# Designing a minibinder against a PsbP C-terminal domain-containing protein: which side chains suit the site?

## The target and its site

The target is a PsbP C-terminal domain-containing protein from Atribacterota, and the sequence used may be only one domain of it.

Target sequence: MAKKVVFFFLLFFLNQANFPNNLYAIENQNKLEGWTTFRDDFFEISFAYPENWTNYTSQERGVVLVLPDGVGMFTYRYSPLFNEKMSLNEFISQNRDSLEKAGAEFVEDELITFSNTPAYKLIYIMSVGKDTFKYLTVWCLREDNIYITTFSHQSQFFDQYRLEIDKVIDHMVIIKN

The site is mostly a strand surface. Target residues V64, V66, M73, V128 and F133 make it greasy, while T75, Y135 and S152 add polar groups. R61 and D131 bring opposite charges. A loop residue, Y56, borders one end, and a short helical patch with S98, K101 and A102 borders the other.

The binder is a 63-residue minibinder that lays its first helix across this surface.

Starting sequence: MSEEEEKKEKQKKAYKAIAMFKINEMIMQLRQQLADSSDEETKKDIEWQIKILEKILEELKKI

Here is the predicted structure of the unmutated complex.
Amino acid sequence: MAKKVVFFFLLFFLNQANFPNNLYAIENQNKLEGWTTFRDDFFEISFAYPENWTNYTSQERGVVLVLPDGVGMFTYRYSPLFNEKMSLNEFISQNRDSLEKAGAEFVEDELITFSNTPAYKLIYIMSVGKDTFKYLTVWCLREDNIYITTFSHQSQFFDQYRLEIDKVIDHMVIIKN
Amino acid sequence: MSEEEEKKEKQKKAYKAIAMFKINEMIMQLRQQLADSSDEETKKDIEWQIKILEKILEELKKI
């Protein structure tokens, strides 16, 4: 029997090679003092981020940025929704259920705008072994694609980055051709 | 410490973080599969896989 949880985490791992690499770049980039710009037509995303973060993006890994402390991590991916036409509310319900089954403790959530599109921001805590991690994730459904942005850190250090991460998310733009 | 050694140390630290992040995701996925499972043999296999990943995570922290 196929399981719904595999759908959520498999979105992160499965869909890197199937998207066109020849998308035309949007030249309108936001630039902030002490920040730099990530832009990649393969991942169809553009955003500004603090220049002291390190970019380890690859097609296999997805968009991955590591904070200067070597623990904080910012990721982004998108994927088509396979075999279903799904509303944002349905995606939220299913993926919150999956996280709860995985042991997530929900802290807060909010409907937001992501690249001029309705999205859902969720903050949750997950304990793995002796460590407790805190996650901020944004789920955005647009034209049968799901766009997932995630920031993670050890729970005790997460809150000091909250405003910075919200600012990065506010500067993200989905590049569409 | 040379510029090359500093760059190499940063890269090592980043790859460690990426590996730990991926292992955490695998554990979360297995936990959800465990919660959905009703077969005792399947549950046992999933619990073993989680234990293996947690041990790998512990060893990664030492690097």

In the starting model, binder residues A14, Y15 and I18 covered target Y56, with I18 also reaching R61, V64, V66 and M73. F21 sat on M73 and T75, N24 and I27 on V128, and M28 on M126 and Y135. Further along, R31 hydrogen-bonded to the backbone of A102 and S127, Q32 touched S98 and K101, and D36 formed a salt bridge with K101. From the second helix, K61 paired with D131.

All of this is modelled: both the complexes and the effects of each swap were computed from predicted structures and judged at the interface, and nothing was measured.

## The two ends of helix 1, and I27 between them

The first candidate combined Q11F + Q32F + A35Y, putting three aromatics on the first helix. Together they were expected to hurt badly, so the parent sequence stayed as it was. Before the swaps, Q11 made only slight contact with target Y56, while Q32 and A35 lay against K101. F11 then sat firmly on Y56, F32 kept S98 and K101 and added K3 and F7, and Y35 stayed on K101. The one listed loss was Y15's contact with Y56. The contacts don't account for so large a drop; extra greasy surface near a lysine may be part of it.

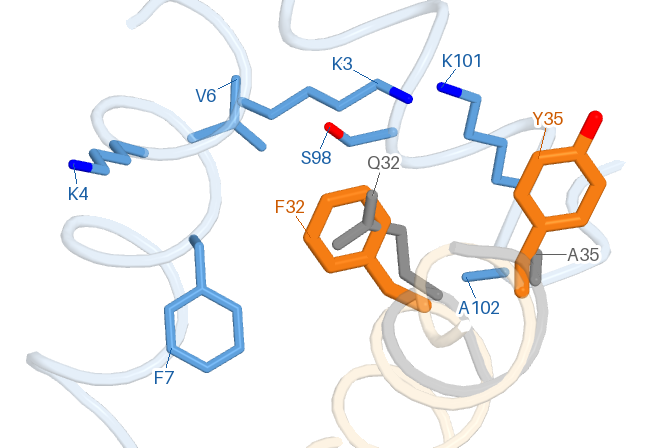
Close-up of Q32F and A35Y, with target residues including F7, S98, K101 and A102. Throughout, dashed lines are the polar contacts of just the one model drawn; some don't hold up in repeat predictions, and the text doesn't count them.

The second candidate carried K10E + Y15F + E25P. A large loss was predicted, and the parent sequence was kept. In the parent, K10 made slight contact with target Y56, Y15 packed against that same tyrosine, and E25 rested on F12 and F13. With the swaps in place, the model no longer placed the binder reliably, so no new contacts can be read. Proline breaks helices, and E25P falls in the middle of one, which makes it the likeliest culprit, though the trio was never separated.

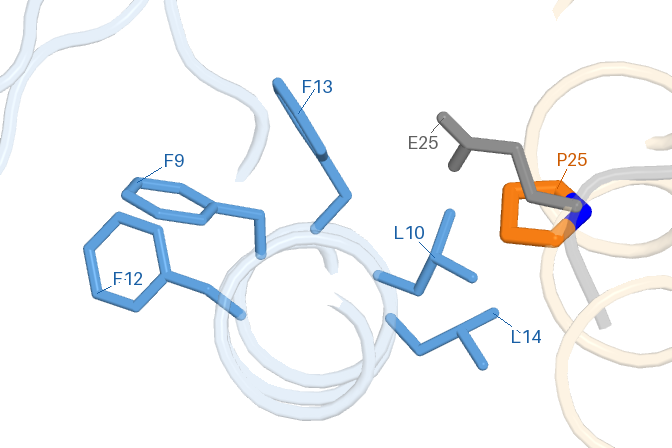
Close-up of E25P, with target residues F9, L10, F12, F13 and L14.

Next came a single swap, I27L. On its own it was expected to hurt badly, and it was not carried forward. I27 had packed against target V128 from the middle of the helix; L27 held no lasting contact with the target. Nearby, N24 gained a hydrogen bond to Y135, but M28 lost its contact with Y135 and R31 lost its hydrogen bond to the backbone of A102. Leucine is as greasy as isoleucine, so the difference is probably one of shape rather than polarity.

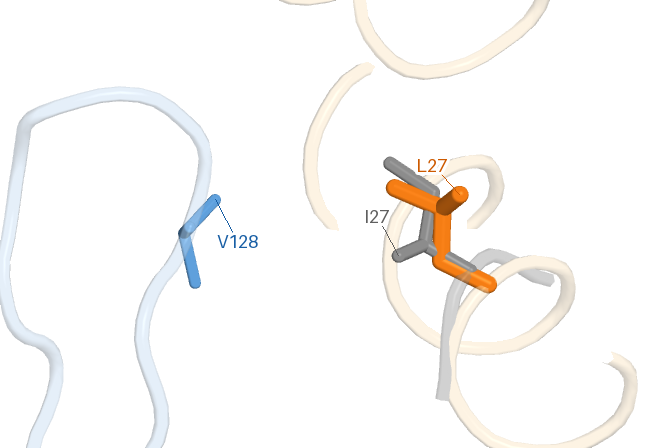
Close-up of I27L, with target residue V128.

## The Y56 end and the charged edges

I18E + Q29L + Q33P made up the next candidate. These swaps together were expected to hurt badly, leaving the parent sequence unchanged. I18 had covered target Y56, R61, V64, V66 and M73. E18 kept only R61 and M73, gaining a salt bridge with R61, while A17 picked up V66. Neither L29 nor P33 held a steady contact. One new charge pair probably could not repay the greasy contacts lost at position 18, but a proline within the helix may have done harm too.

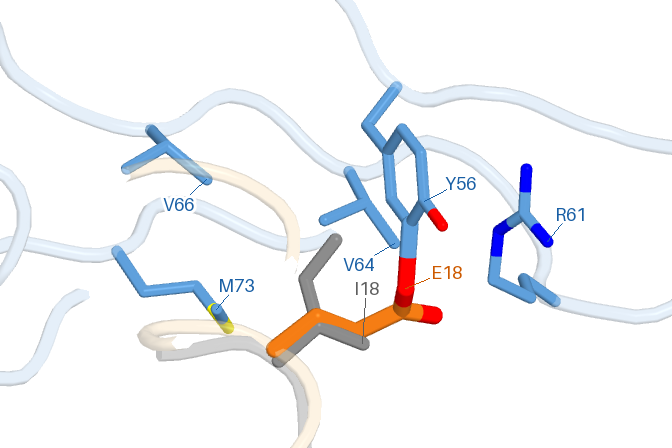
Close-up of I18E, with target residues Y56, R61, V64, V66 and M73.

K13A + D36S + K61R followed, changing charged residues around the edge. The set was expected to hurt, by a plain margin rather than a large one, and was dropped. A13 kept the slight touch on target G70 that K13 had made, and R61 of the binder held the same salt bridge with D131 as K61. S36, however, lost D36's salt bridge with K101 and only grazed that lysine. M28 also lost Y135. The missing charge pair at K101 is the most visible cost, though the swaps were not tested apart.

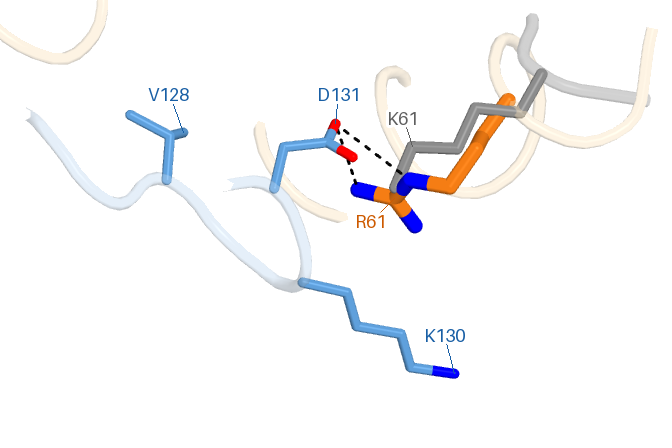
Close-up of K61R, with target residues V128, K130 and D131.

## The strand face: M73, T75, V128 and F133

The next candidate was F21Y + N24F + E25Q, all in the middle of the first helix. This trio was expected to help, clearly, and it became the new parent sequence. Y21 stayed on target M73 and T75, just as F21 had. The larger change was at position 24: N24 had touched only V128, whereas F24 reached M126, V128, D131 and F133. Q25 gave up F12 and F13 for a slight touch on Y135, and M28 exchanged Y135 for A102. A greasy aromatic suits this greasy part of the strands better than a small polar side chain, which may explain the gain, although the three swaps share the credit.

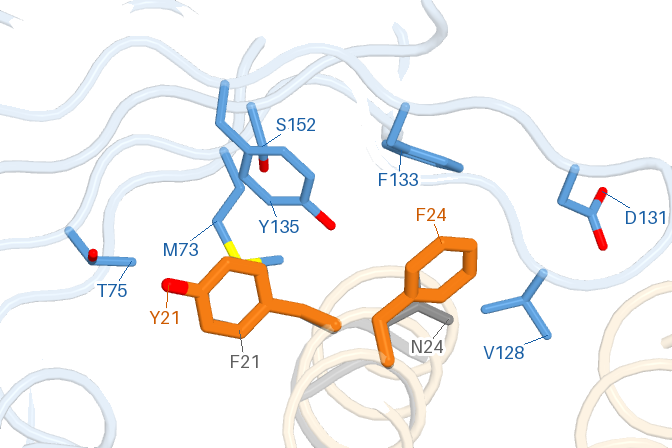
Close-up of N24F and F21Y, with target residues including M73, T75, V128, D131 and F133.

Y21R + Q25R + E54D was tried on that new parent. The combination was expected to hurt, again plainly but not severely, and was set aside. R21 kept target M73 and gained a hydrogen bond to S152, but lost T75. R25 had no steady contact, and D54 touched V128 as lightly as E54 had. On the second helix, L57 lost V128 and K61 lost D131. Arginine's charge is probably a poorer match than tyrosine's ring beside M73, even with a new hydrogen bond.

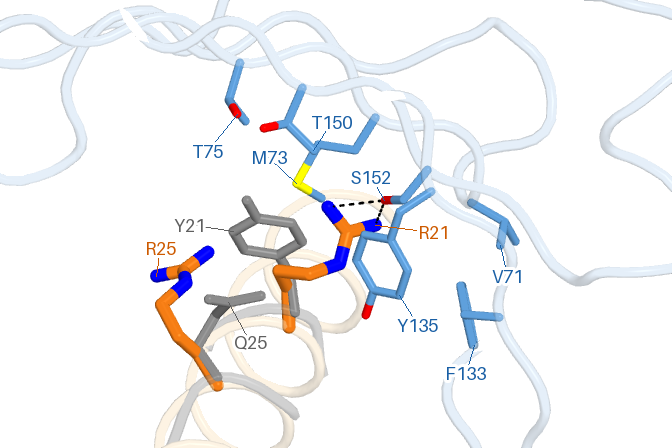
Close-up of Y21R and Q25R, with target residues including M73, T75, Y135 and S152.

Then came A17F + I27F + A35Y, three bulkier side chains at once. They were expected to hurt badly, and the parent sequence stood. A17 had only brushed target G70, V71 and M73; F17 packed against V71 and F133. F27 still met V128, and Y35 still met K101. On contacts alone this looks like no loss, so the contacts don't explain the result. Crowding from the added bulk is a possible reason.

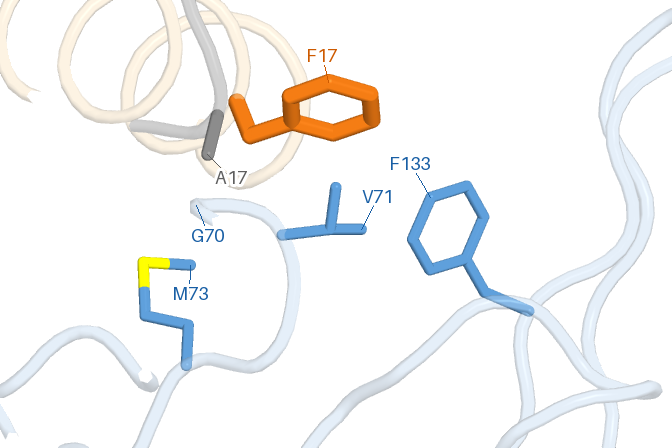
Close-up of A17F, with target residues G70, V71, M73 and F133.

## Y15, and the stretch from F24 to D36

Y15L was tested alone. It was expected to make next to no difference, and the parent sequence was retained. Y15 had packed against target Y56; L15 lost that and only grazed R61. The contact between the two tyrosines therefore seems to contribute little to the prediction, perhaps because neighbouring A14 and I18 also cover Y56.

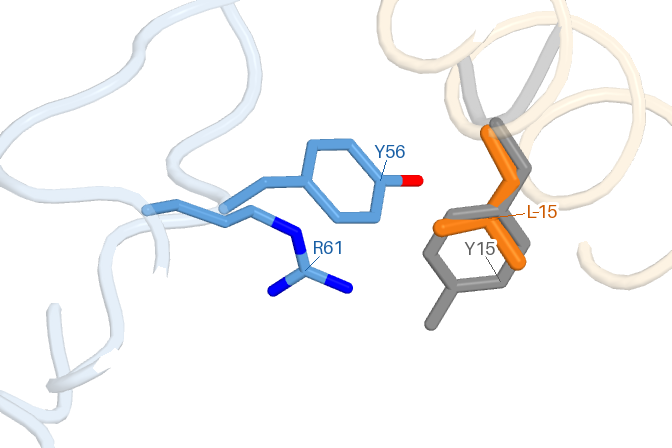
Close-up of Y15L, with target residues Y56 and R61.

Another candidate joined M28Y + R31Y + L57K. The three were expected to hurt badly, and none was carried forward. In the parent, M28 lay on target A102 and M126, R31 hydrogen-bonded to the backbone of A102 and S127, and L57 packed against V128. After the swaps the binder had no dependable placement, so their new contacts are unknown. R31Y removed a charged hydrogen-bonding side chain and L57K put a charge beside a valine; either could be to blame, and this trio alone can't settle the part played by M28Y.

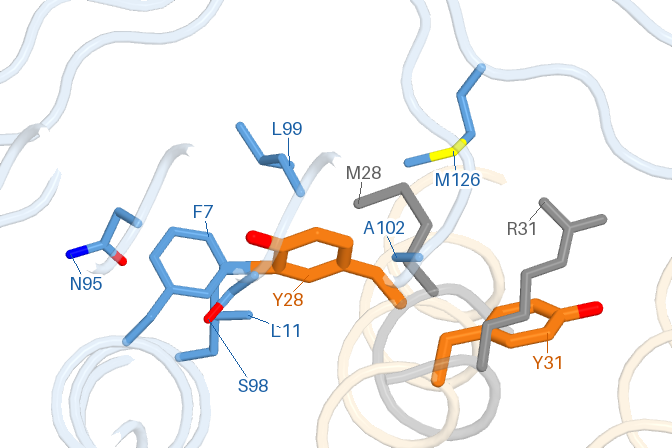
Close-up of M28Y and R31Y, with target residues including S98, A102 and M126.

F24K + R31T + D36T came next. A severe loss was expected from the set, and the parent sequence remained. K24 held on to target V128, D131 and F133 and gained a salt bridge with D131, but lost M126. T31 still touched A102 without R31's hydrogen bonds to the backbone of A102 and S127. T36 lost the salt bridge with K101. Y21 gained a hydrogen bond to T75, and M28 moved from A102 to V128. Losing polar partners at both 31 and 36 probably outweighed the new charge pair at 24.

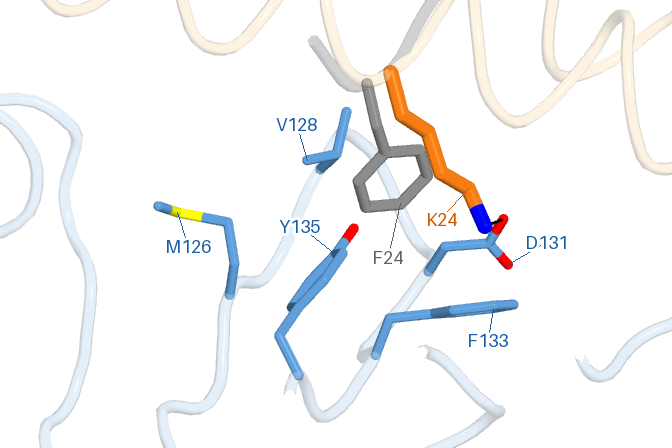
Close-up of F24K, with target residues M126, V128, D131, F133 and Y135.

## Position 28 and its neighbours

K13R + A17N + M28W was the next combination. It too was expected to hurt badly, and the parent sequence did not change. R13 stayed on target G70 and gained a hydrogen bond to the backbone of D69, while N17 hydrogen-bonded to the backbone of G70 and packed on V71. W28 kept M126 and exchanged A102 for Y135. Meanwhile F24 and K61 both lost D131. Tryptophan's size may have disturbed its neighbours, but the contacts don't show which swap was responsible.

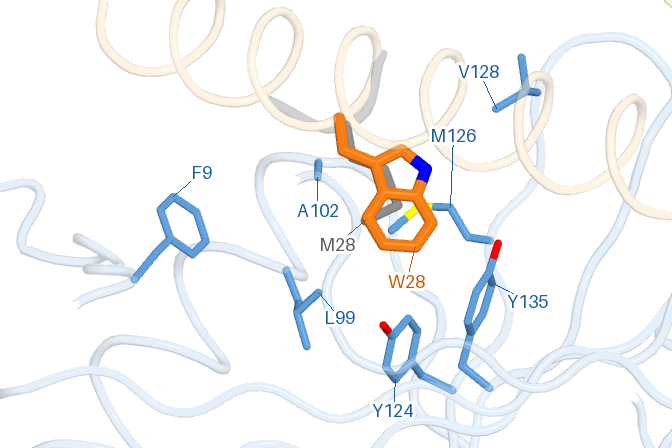
Close-up of M28W, with target residues including A102, M126, V128 and Y135.

M28Y then returned by itself. Alone it was expected to help, by a clear margin, and it joined the parent sequence. M28 had packed on target A102 and M126. Y28 kept M126, gave up A102, and both packed against Y135 and hydrogen-bonded to it. K13 lost G70 and L57 lost V128, yet the prediction still improved. Tyrosine offers a ring and a hydroxyl, which probably suits a spot where a greasy methionine sits beside a tyrosine. This also shows that M28Y need not have caused the earlier trio's failure.

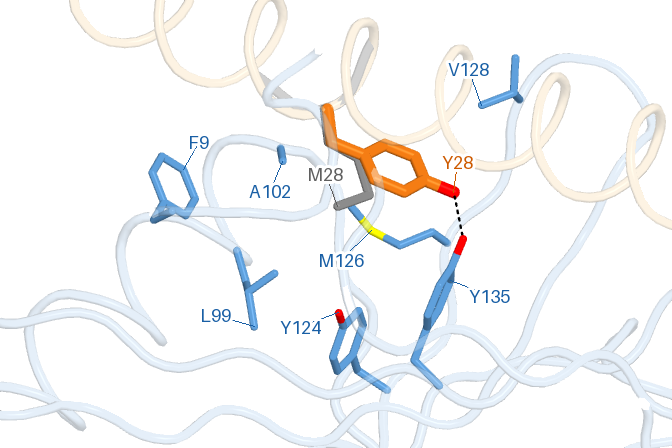
Close-up of M28Y, with target residues including A102, M126, V128 and Y135.

## Back along the helix: A14, Y15, R31 and Q32

A14L + Y21V + R31Q was built on that updated parent. The swaps were expected to hurt badly, and the parent sequence was kept. A14 had sat on target Y56 and V66, Y21 on M73 and T75, and R31 on A102 with hydrogen bonds to the backbone of A102 and S127. The model lost a trustworthy placement for the binder, so the new side chains can't be assigned contacts. Trading charged arginine for neutral glutamine may have weakened the hold there, but the other two swaps are equally open to suspicion.

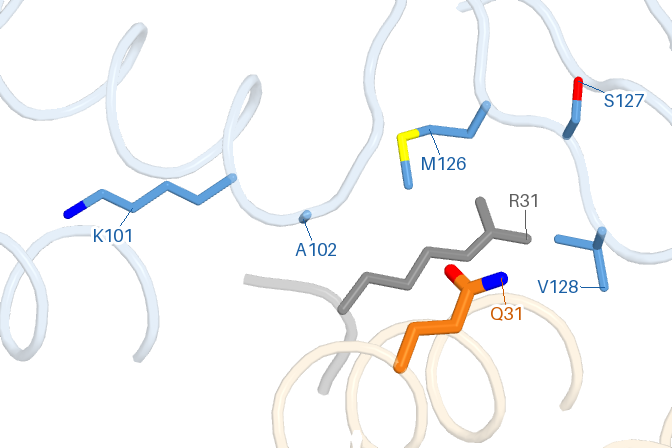
Close-up of R31Q, with target residues K101, A102, M126, S127 and V128.

Y15K was another single swap. Essentially no change was expected, so it was not adopted. K15 had no steady contact, where Y15 had packed against target Y56, and Q32 lost its hydrogen bond to S98. As with Y15L, losing the Y56 contact cost almost nothing, which suggests that this position tolerates greasy and charged side chains alike.

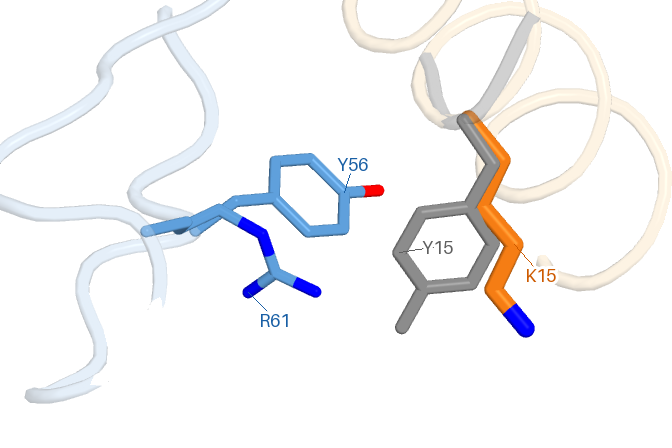
Close-up of Y15K, with target residues Y56 and R61.

E4K + Q32D + T42D was also tried. The outcome was expected to be about level, and the parent sequence stayed. Neither position 4 nor position 42 touched the target before or after. D32 kept both the packing and the hydrogen bond to target S98 that Q32 had made, while K13 regained G70 and D36 packed on K101. Both side chains are polar enough to pair with a serine, which fits the flat result.

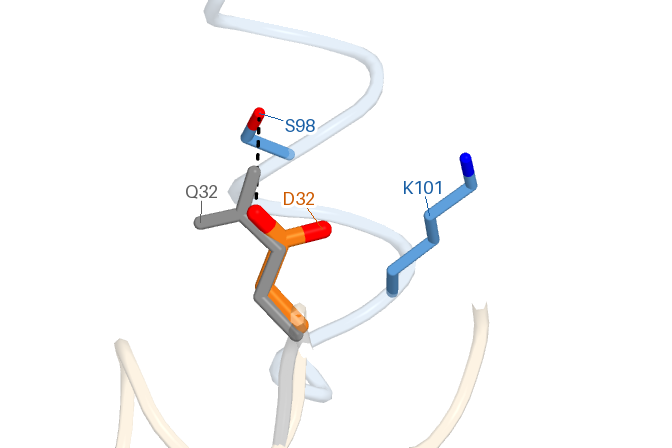
Close-up of Q32D, with target residues S98 and K101.

## The best sequence and what this target wants

The overall best was the parent sequence after M28Y, carrying F21Y + N24F + E25Q + M28Y, and it was predicted to be clearly better than the start.

Best sequence: MSEEEEKKEKQKKAYKAIAMYKIFQMIYQLRQQLADSSDEETKKDIEWQIKILEKILEELKKI

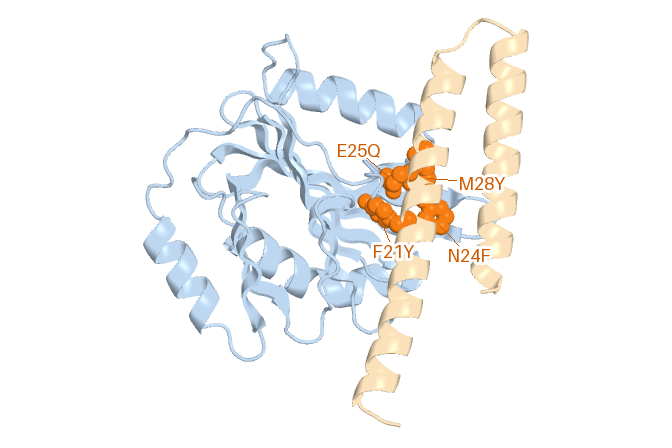
The whole final complex, target pale blue and binder pale orange, with the side chains that differ from the start as orange spheres.

The predictions favor a greasy ridge along the middle of the first helix. I18 should stay greasy to cover Y56, V64, V66 and M73; its only replacement, glutamate, failed in company. At 27 the advice is firmer, because I27L alone was expected to hurt badly and I27F did no better within a trio. Phenylalanine at 24 suits V128 and F133, and tyrosine at 21 suits M73 and T75, though both arrived together with E25Q.

Position 28 has the clearest positive lesson: tyrosine, tested alone, was expected to help, pairing with Y135 while staying on M126.

At the K101 end, the predictions favor R31 for its hydrogen bonds to the backbone of A102 and S127, and D36 for its salt bridge with K101. Every set that replaced either one was expected to hurt, but never in isolation. Position 32 seems content with a polar side chain facing S98. K61 pairs with D131, and arginine can make the same salt bridge.

Prolines inside the helix, and added bulk at A17 or A35, are best avoided, with the caution that each was tested only alongside other swaps. Y15 appears free to vary. E58 lies near D131 with the same negative charge, so it is a reasonable place to look next, though no swap there was tried.